Interviewer: The chemical problem here is a mixed surface: a broad, greasy tryptophan shares one small patch with a positively charged lysine, a negatively charged glutamate and a loop of small residues. One antibody has to suit them all. The target is a DUF968 domain-containing protein from Castellaniella, possibly one domain of it.
Target sequence: MMFPKSKPWRSPRHRRLVASLPCAACSIVGYSQAAHPNAGKGLGTKTSDILTFPLCCDRPGVRGCHSLHDQGGKVSREERTALELKYIEKTRASMIWHEWWPAEAEAEYQAAIQPLVRVVHGEAA
Starting antibody, heavy-chain and light-chain variable domains: VH: EVQLVESGGGLVKPGGSLKLSCAASGFTFSDSAMSWVRQTPEKRLEWVAMIGPNSIVKYYPDSVKGRFTISRDNAKNTLYLQMSSLRSEDTAMYYCAREDPATNALYWGQGTLVTVSS VL: DIQMTQSPASQSASLGESVTITCLASQTIDGALAWYQQKPGKSPQLLIYAASNLEDGVPSRFSGSGSGTKFSFKISSLQAEDFVSYYCQQGEDPPLTFGGGTKLEIK
How does the starting design meet that surface?

Designer: Structures and rankings alike are a model's calculations, not laboratory measurements. Numbering runs straight along each chain. In the starting model, heavy-chain Trp47, Met50 and Tyr59 and light-chain Pro94 pack on target Trp97. The second heavy-chain loop, CDR-H2, lines target Glu99, while light-chain Asp30 and Glu92 form salt bridges with target Lys90. This is the first template.

Interviewer: The first design combines heavy-chain N54K in CDR-H2 with heavy-chain D100S in CDR-H3. What happens?

Designer: It outperforms the starting design in silico and becomes the template. Asn54 makes a backbone hydrogen bond to target Glu99, and Lys54 keeps it. Residue 100 stays at the edge of target His98, as Asp or as Ser. Lysine's positive charge probably suits the acidic Glu99, but the two mutations are not separated.

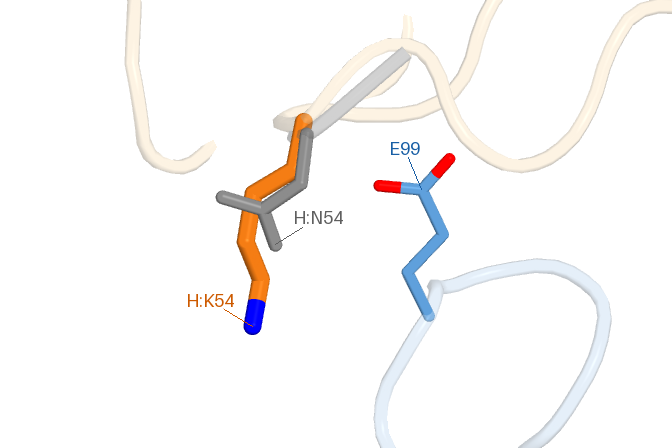
Heavy-chain N54K beside target Glu99, with the old side chain in gray, the new one in orange and the target in blue. The close-ups each come from a single predicted structure, whose polar contacts are dashed; a bond that most other predictions lack is treated as absent in the text.

Interviewer: Next, three light-chain mutations: D30Y and A32N in CDR-L1, and P94Y in CDR-L3. How does that design fare?

Designer: It is predicted to bind far more weakly, so the template stays. Asp30 has salt bridges with target Lys86 and Lys90, Ala32 has no steady contact, and Pro94 packs on target Trp97. With all three changed, the model finds no placement it trusts, so there are no new contacts to read. The loss can't be assigned to one mutation.

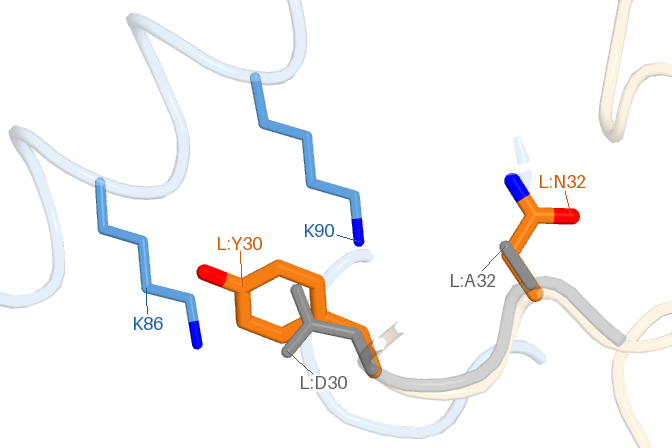
Light-chain D30Y and A32N laid onto the earlier design's pose, near target Lys86 and Lys90.

Interviewer: What about heavy-chain I56H in CDR-H2, with E99I and P101K in CDR-H3?

Designer: That design underperforms by a wide margin in silico, and the template is kept. Ile56 packs on target Glu99 and holds it by a backbone hydrogen bond; heavy-chain Glu99 hydrogen-bonds to target Trp97; Pro101 packs on target Trp100 and makes a backbone hydrogen bond to His98. The variant again has no reliable pose. Isoleucine cannot replace the side-chain hydrogen bond of Glu99, which may be part of the cost.

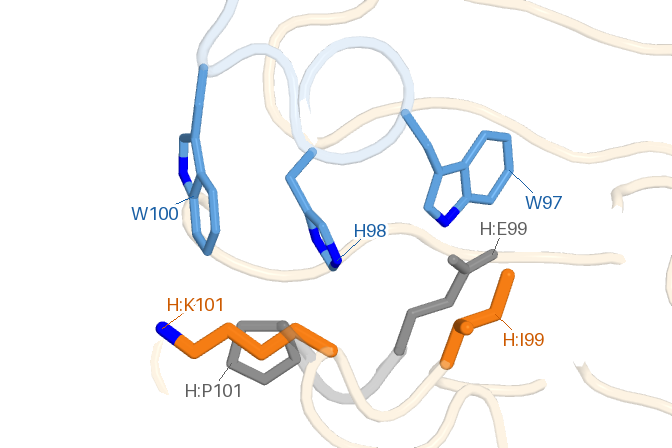
Heavy-chain P101K and E99I near target Trp97, His98 and Trp100.

Interviewer: Now heavy-chain S100D and P101R, both in CDR-H3. Better or worse?

Designer: Far weaker predicted binding; the template is unchanged. Asp100 has no steady contact, where Ser100 only grazes target His98. Arg101 retains the backbone hydrogen bond to His98 but gives up Pro101's packing on Trp100. Those losses look small beside the drop, so the contacts don't really explain it.

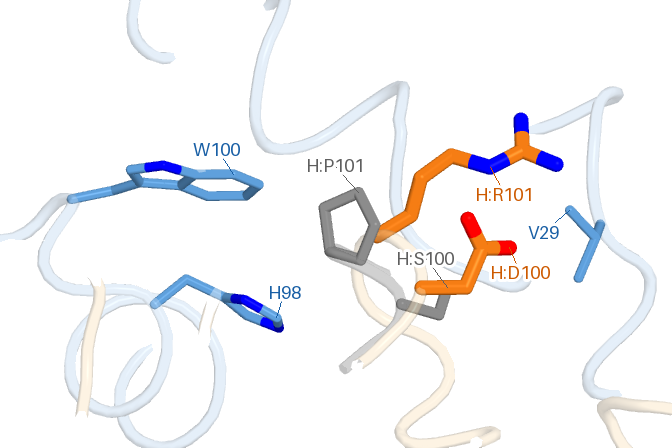
Heavy-chain P101R and S100D near target Val29, His98 and Trp100.

Interviewer: The next design joins heavy-chain P101K to light-chain D30Y and N53S, the last of these in CDR-L2. What is its outcome?

Designer: It outperforms the template in silico and replaces it. Lys101 keeps the backbone hydrogen bond to target His98 without the packing on Trp100. Tyr30 trades Asp30's salt bridges for packing on target Ala25 and Lys90. Ser53 loses Asn53's contacts with Ser27 and Val29, yet light-chain Ala32 gains a backbone hydrogen bond to Ser27. Tyrosine's aromatic surface plausibly suits both the small alanine and the lysine, though credit is shared among three mutations.

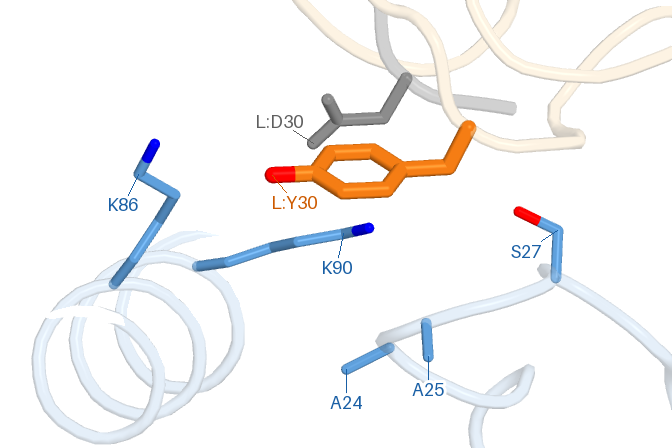
Light-chain D30Y near target Ala24, Ala25, Ser27, Lys86 and Lys90.

Interviewer: Then heavy-chain P53E in CDR-H2, heavy-chain E99L in CDR-H3 and light-chain G31V in CDR-L1. Does the new template survive?

Designer: It does: this design is predicted to bind far more weakly. In the template, Pro53 packs on target Glu99, heavy-chain Glu99 packs on and hydrogen-bonds to target Trp97, and Gly31 makes a backbone hydrogen bond to Ser27. The variant's pose is too uncertain to interpret. Glu53 would put a negative charge near the target's own Glu99, a likely source of repulsion, but not a proven culprit.

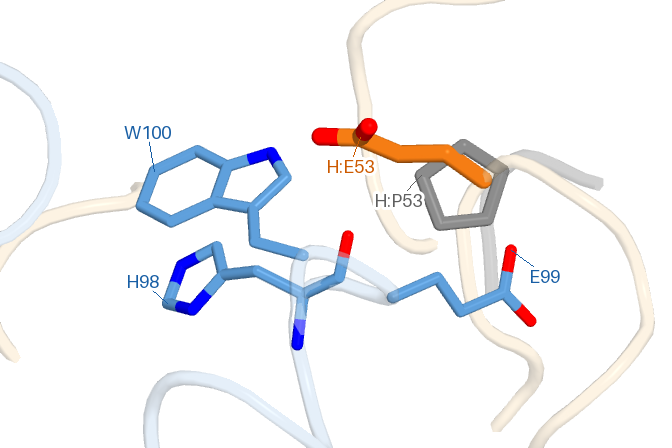
Heavy-chain P53E laid onto the earlier design's pose, near target His98, Glu99 and Trp100.

Interviewer: Heavy-chain K54P and N104T come next, in CDR-H2 and CDR-H3, with light-chain A32L in CDR-L1. What do they do?

Designer: Together they underperform badly in silico, so nothing carries forward. Lys54 and Ala32 supply backbone hydrogen bonds to target Glu99 and Ser27, while Asn104 lies at the margin of Trp97. No dependable pose emerges for the variant. Proline removes the positive charge facing Glu99, which may hurt, but the trio can't be untangled.

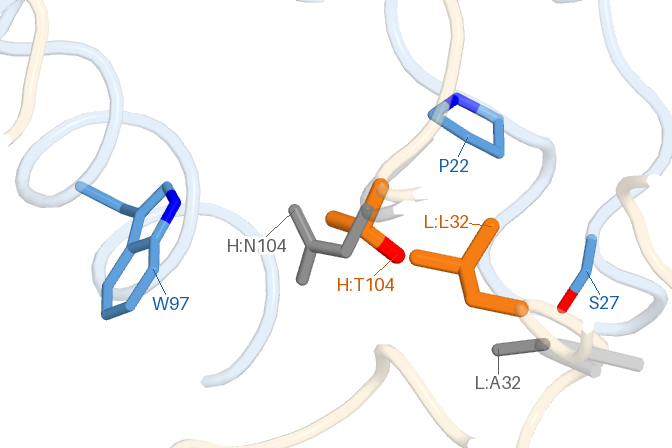
Light-chain A32L and heavy-chain N104T laid onto the earlier design's pose, near target Pro22, Ser27 and Trp97.

Interviewer: Position 104 changes again, to heavy-chain N104M, alongside light-chain A32N. Where does that land?

Designer: It is predicted to bind more tightly and becomes the template. Met104 packs on target Trp97, where Asn104 has only marginal contact, and Asn32 preserves the backbone hydrogen bond to Ser27. Heavy-chain Glu99 shifts its hydrogen bond and packing from Trp97 to His98, and heavy-chain Ala102 no longer packs on Val29. A greasy methionine probably suits the tryptophan better than polar asparagine does.

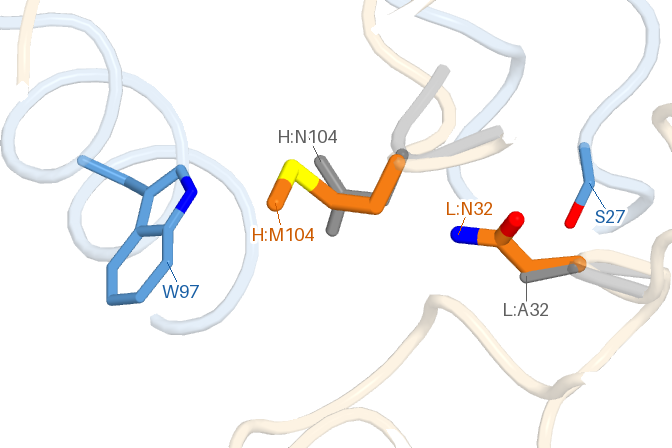
Light-chain A32N and heavy-chain N104M near target Ser27 and Trp97.

Interviewer: Heavy-chain P53N and light-chain Y30W: how does this pair compare?

Designer: Far worse in silico; the template holds. Asn53 gains a backbone hydrogen bond to target Glu99 but loses Pro53's packing there. Trp30 still packs on Lys90 but leaves Ala25 for Leu83 and Tyr87, and heavy-chain Trp47 stops packing on Trp97. Tryptophan may simply be too large for the space beside Ala25, though Asn53 could share the blame.

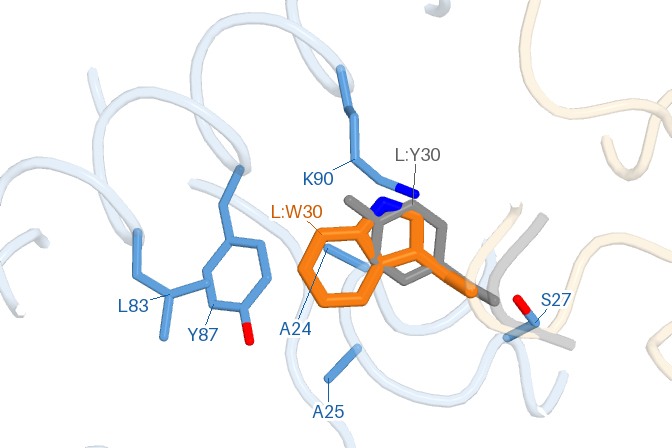
Light-chain Y30W near target Ala24, Ala25, Ser27, Leu83, Tyr87 and Lys90.

Interviewer: Three side chains get shorter next: heavy-chain K54N and K101A, and light-chain E92D in CDR-L3. What is the result?

Designer: Predicted binding is far weaker, and the template stands. Asn54 keeps the backbone hydrogen bond to target Glu99 but not Lys54's packing. Ala101 gains a backbone hydrogen bond to His98. Asp92 keeps the salt bridge with Lys90 but loses Glu92's packing, and light-chain Tyr30 loses Ala25. Shorter side chains probably cover less of the target, but no single one can be blamed.

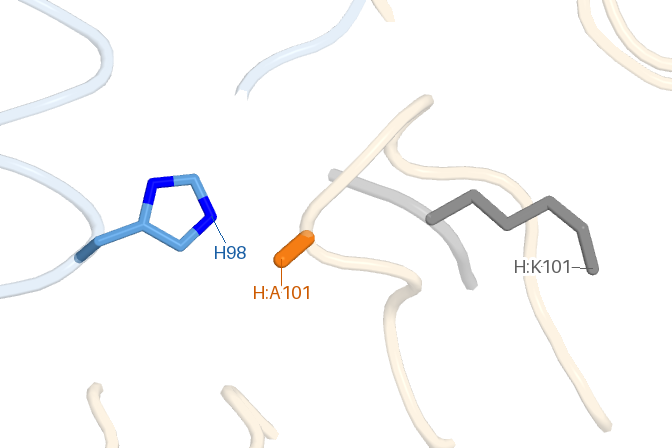
Heavy-chain K101A near target His98, with the old binder laid onto the new pose.

Interviewer: Now arginine in two places, heavy-chain P53R and light-chain Y30R. Do the extra charges help?

Designer: No, the design underperforms the template in silico, though less severely than many others. Arg53 still packs on target Glu99, and its side chain hydrogen-bonds to the backbone of His98 and Glu99. Arg30 reaches the backbone of Ala24 but gives up Tyr30's packing on Ala25 and Lys90. Heavy-chain Glu99 loses His98, and light-chain Asn32 loses Ser27. Arg30 sits close to Lys90, so repulsion between like charges may outweigh the new bonds.

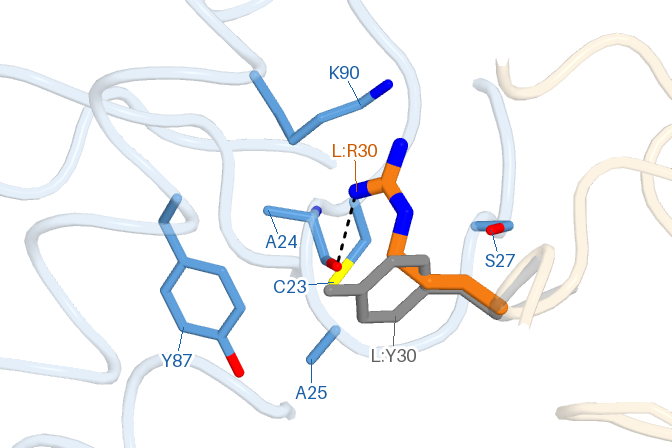
Light-chain Y30R near target Cys23, Ala24, Ala25, Ser27, Tyr87 and Lys90.

Interviewer: What of heavy-chain E99L and T103Y, both in CDR-H3, with light-chain P94L in CDR-L3?

Designer: This design is predicted to bind far more weakly, leaving the template in place. Leu99 has no steady contact, whereas heavy-chain Glu99 packs on and hydrogen-bonds to target His98. Tyr103 gains packing on Trp97, and Leu94 packs there just as Pro94 does, but heavy-chain Trp47 loses it. The missing polar contact at heavy-chain position 99 is a plausible cause, not an isolated one.

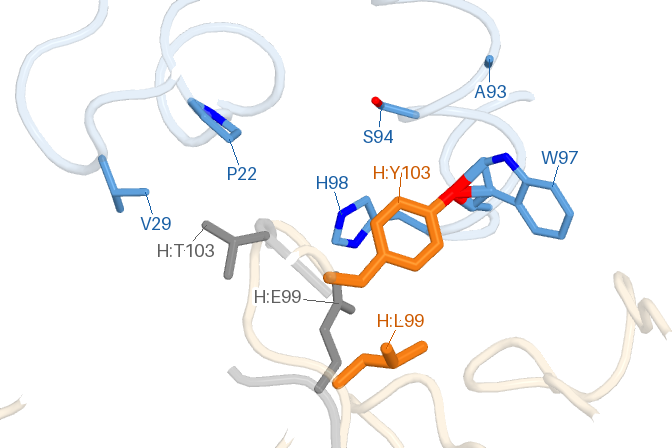
Heavy-chain T103Y and E99L near target Pro22, Val29, Ala93, Ser94, Trp97 and His98.

Interviewer: And heavy-chain S55G in CDR-H2 with M104F in CDR-H3?

Designer: The model sees practically no difference, so the template is retained. Phe104 packs on target Trp97, as Met104 does, and also on His98. Gly55, like Ser55, only skims Glu99. Pro53 gains packing on His98 while heavy-chain Trp47 loses Trp97. Both residues at 104 are hydrophobic, which may be why they perform alike.

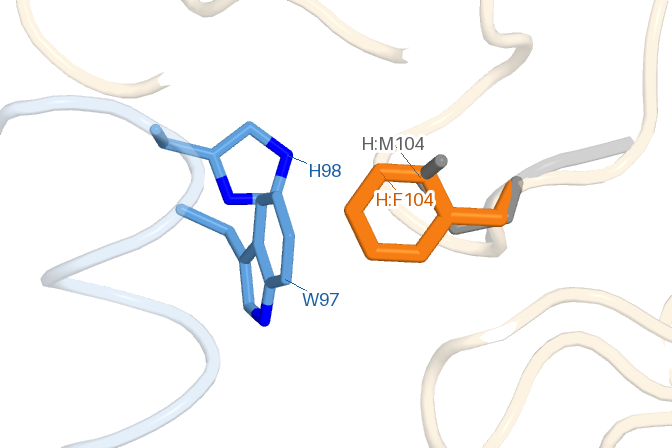
Heavy-chain M104F near target Trp97 and His98.

Interviewer: Heavy-chain K101F is paired with light-chain Y30L. Does grease help at these positions?

Designer: Not here: the pair falls far below the template in silico. Phe101 packs on target Trp100, but Leu30 makes only loose contact where Tyr30 packs on Ala25 and Lys90. Light-chain Asn32 also loses its hydrogen bond to Ser27, and heavy-chain Glu99 swings from His98 back to Trp97. Leucine lacks tyrosine's aromatic ring, a likely but unisolated part of the loss.

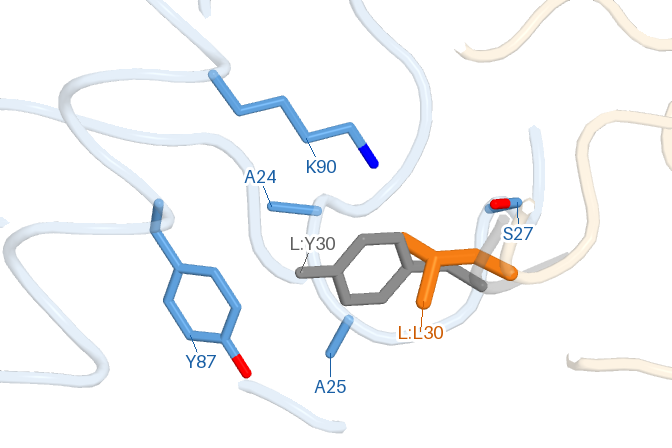
Light-chain Y30L near target Ala24, Ala25, Ser27, Tyr87 and Lys90.

Interviewer: What about three CDR-H2 mutations at once, heavy-chain G52D, P53K and V57P?

Designer: Predicted binding drops steeply, and the template remains. Gly52 lightly touches target Trp97 and Glu99, Pro53 packs on Glu99, and Val57 packs on Ile96 and Glu99 while making a backbone hydrogen bond to Glu99. The model can't place the variant with confidence. Asp52 would bring negative charge near Glu99, a possible problem among three simultaneous changes.

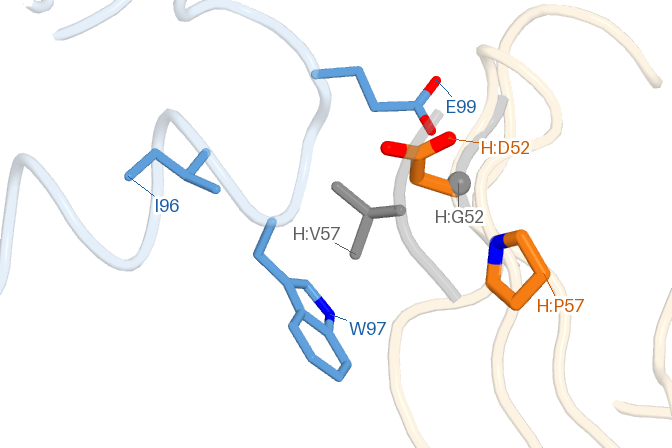
Heavy-chain V57P and G52D laid onto the earlier design's pose, near target Ile96, Trp97 and Glu99.

Interviewer: Which design stands as the overall best?

Designer: The one carrying heavy-chain N54K, D100S, P101K and N104M with light-chain D30Y, A32N and N53S. It is predicted to bind far more tightly than the starting design, with a confidently modelled interface.
Best design, heavy-chain and light-chain: VH: EVQLVESGGGLVKPGGSLKLSCAASGFTFSDSAMSWVRQTPEKRLEWVAMIGPKSIVKYYPDSVKGRFTISRDNAKNTLYLQMSSLRSEDTAMYYCARESKATMALYWGQGTLVTVSS VL: DIQMTQSPASQSASLGESVTITCLASQTIYGNLAWYQQKPGKSPQLLIYAASSLEDGVPSRFSGSGSGTKFSFKISSLQAEDFVSYYCQQGEDPPLTFGGGTKLEIK

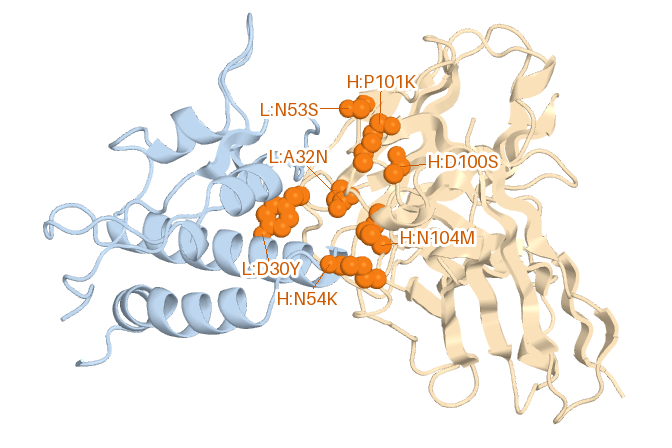
The whole final complex, with the target in pale blue, the binder in pale orange and the side chains that differ from the start as orange spheres.

Interviewer: So what does this target want from a binder?

Designer: The predictions favor a hydrophobic cluster on target Trp97: heavy-chain Trp47, Met50 and Tyr59, light-chain Pro94, and methionine or phenylalanine at heavy-chain 104. Around target Glu99, they favor CDR-H2 with Lys54, compact Pro53, and Ile56 and Val57 held by backbone hydrogen bonds. Added acid there looks risky, and no replacement for Pro53 ranks better, though each is tested alongside other mutations.

At light-chain 30, tyrosine is the best supported choice beside target Ala25 and Lys90; designs with tryptophan, arginine or leucine there all rank lower. Light-chain Glu92 complements Lys90, and Gly31 and Asn32 offer backbone hydrogen bonds to Ser27. Heavy-chain Glu99 is best left polar and acidic, since every design that makes it isoleucine or leucine ranks far worse. Heavy-chain 101 is less clear: lysine features in the best design, but its contacts are slight. Because the mutations come in groups, these are leanings, not proven rules.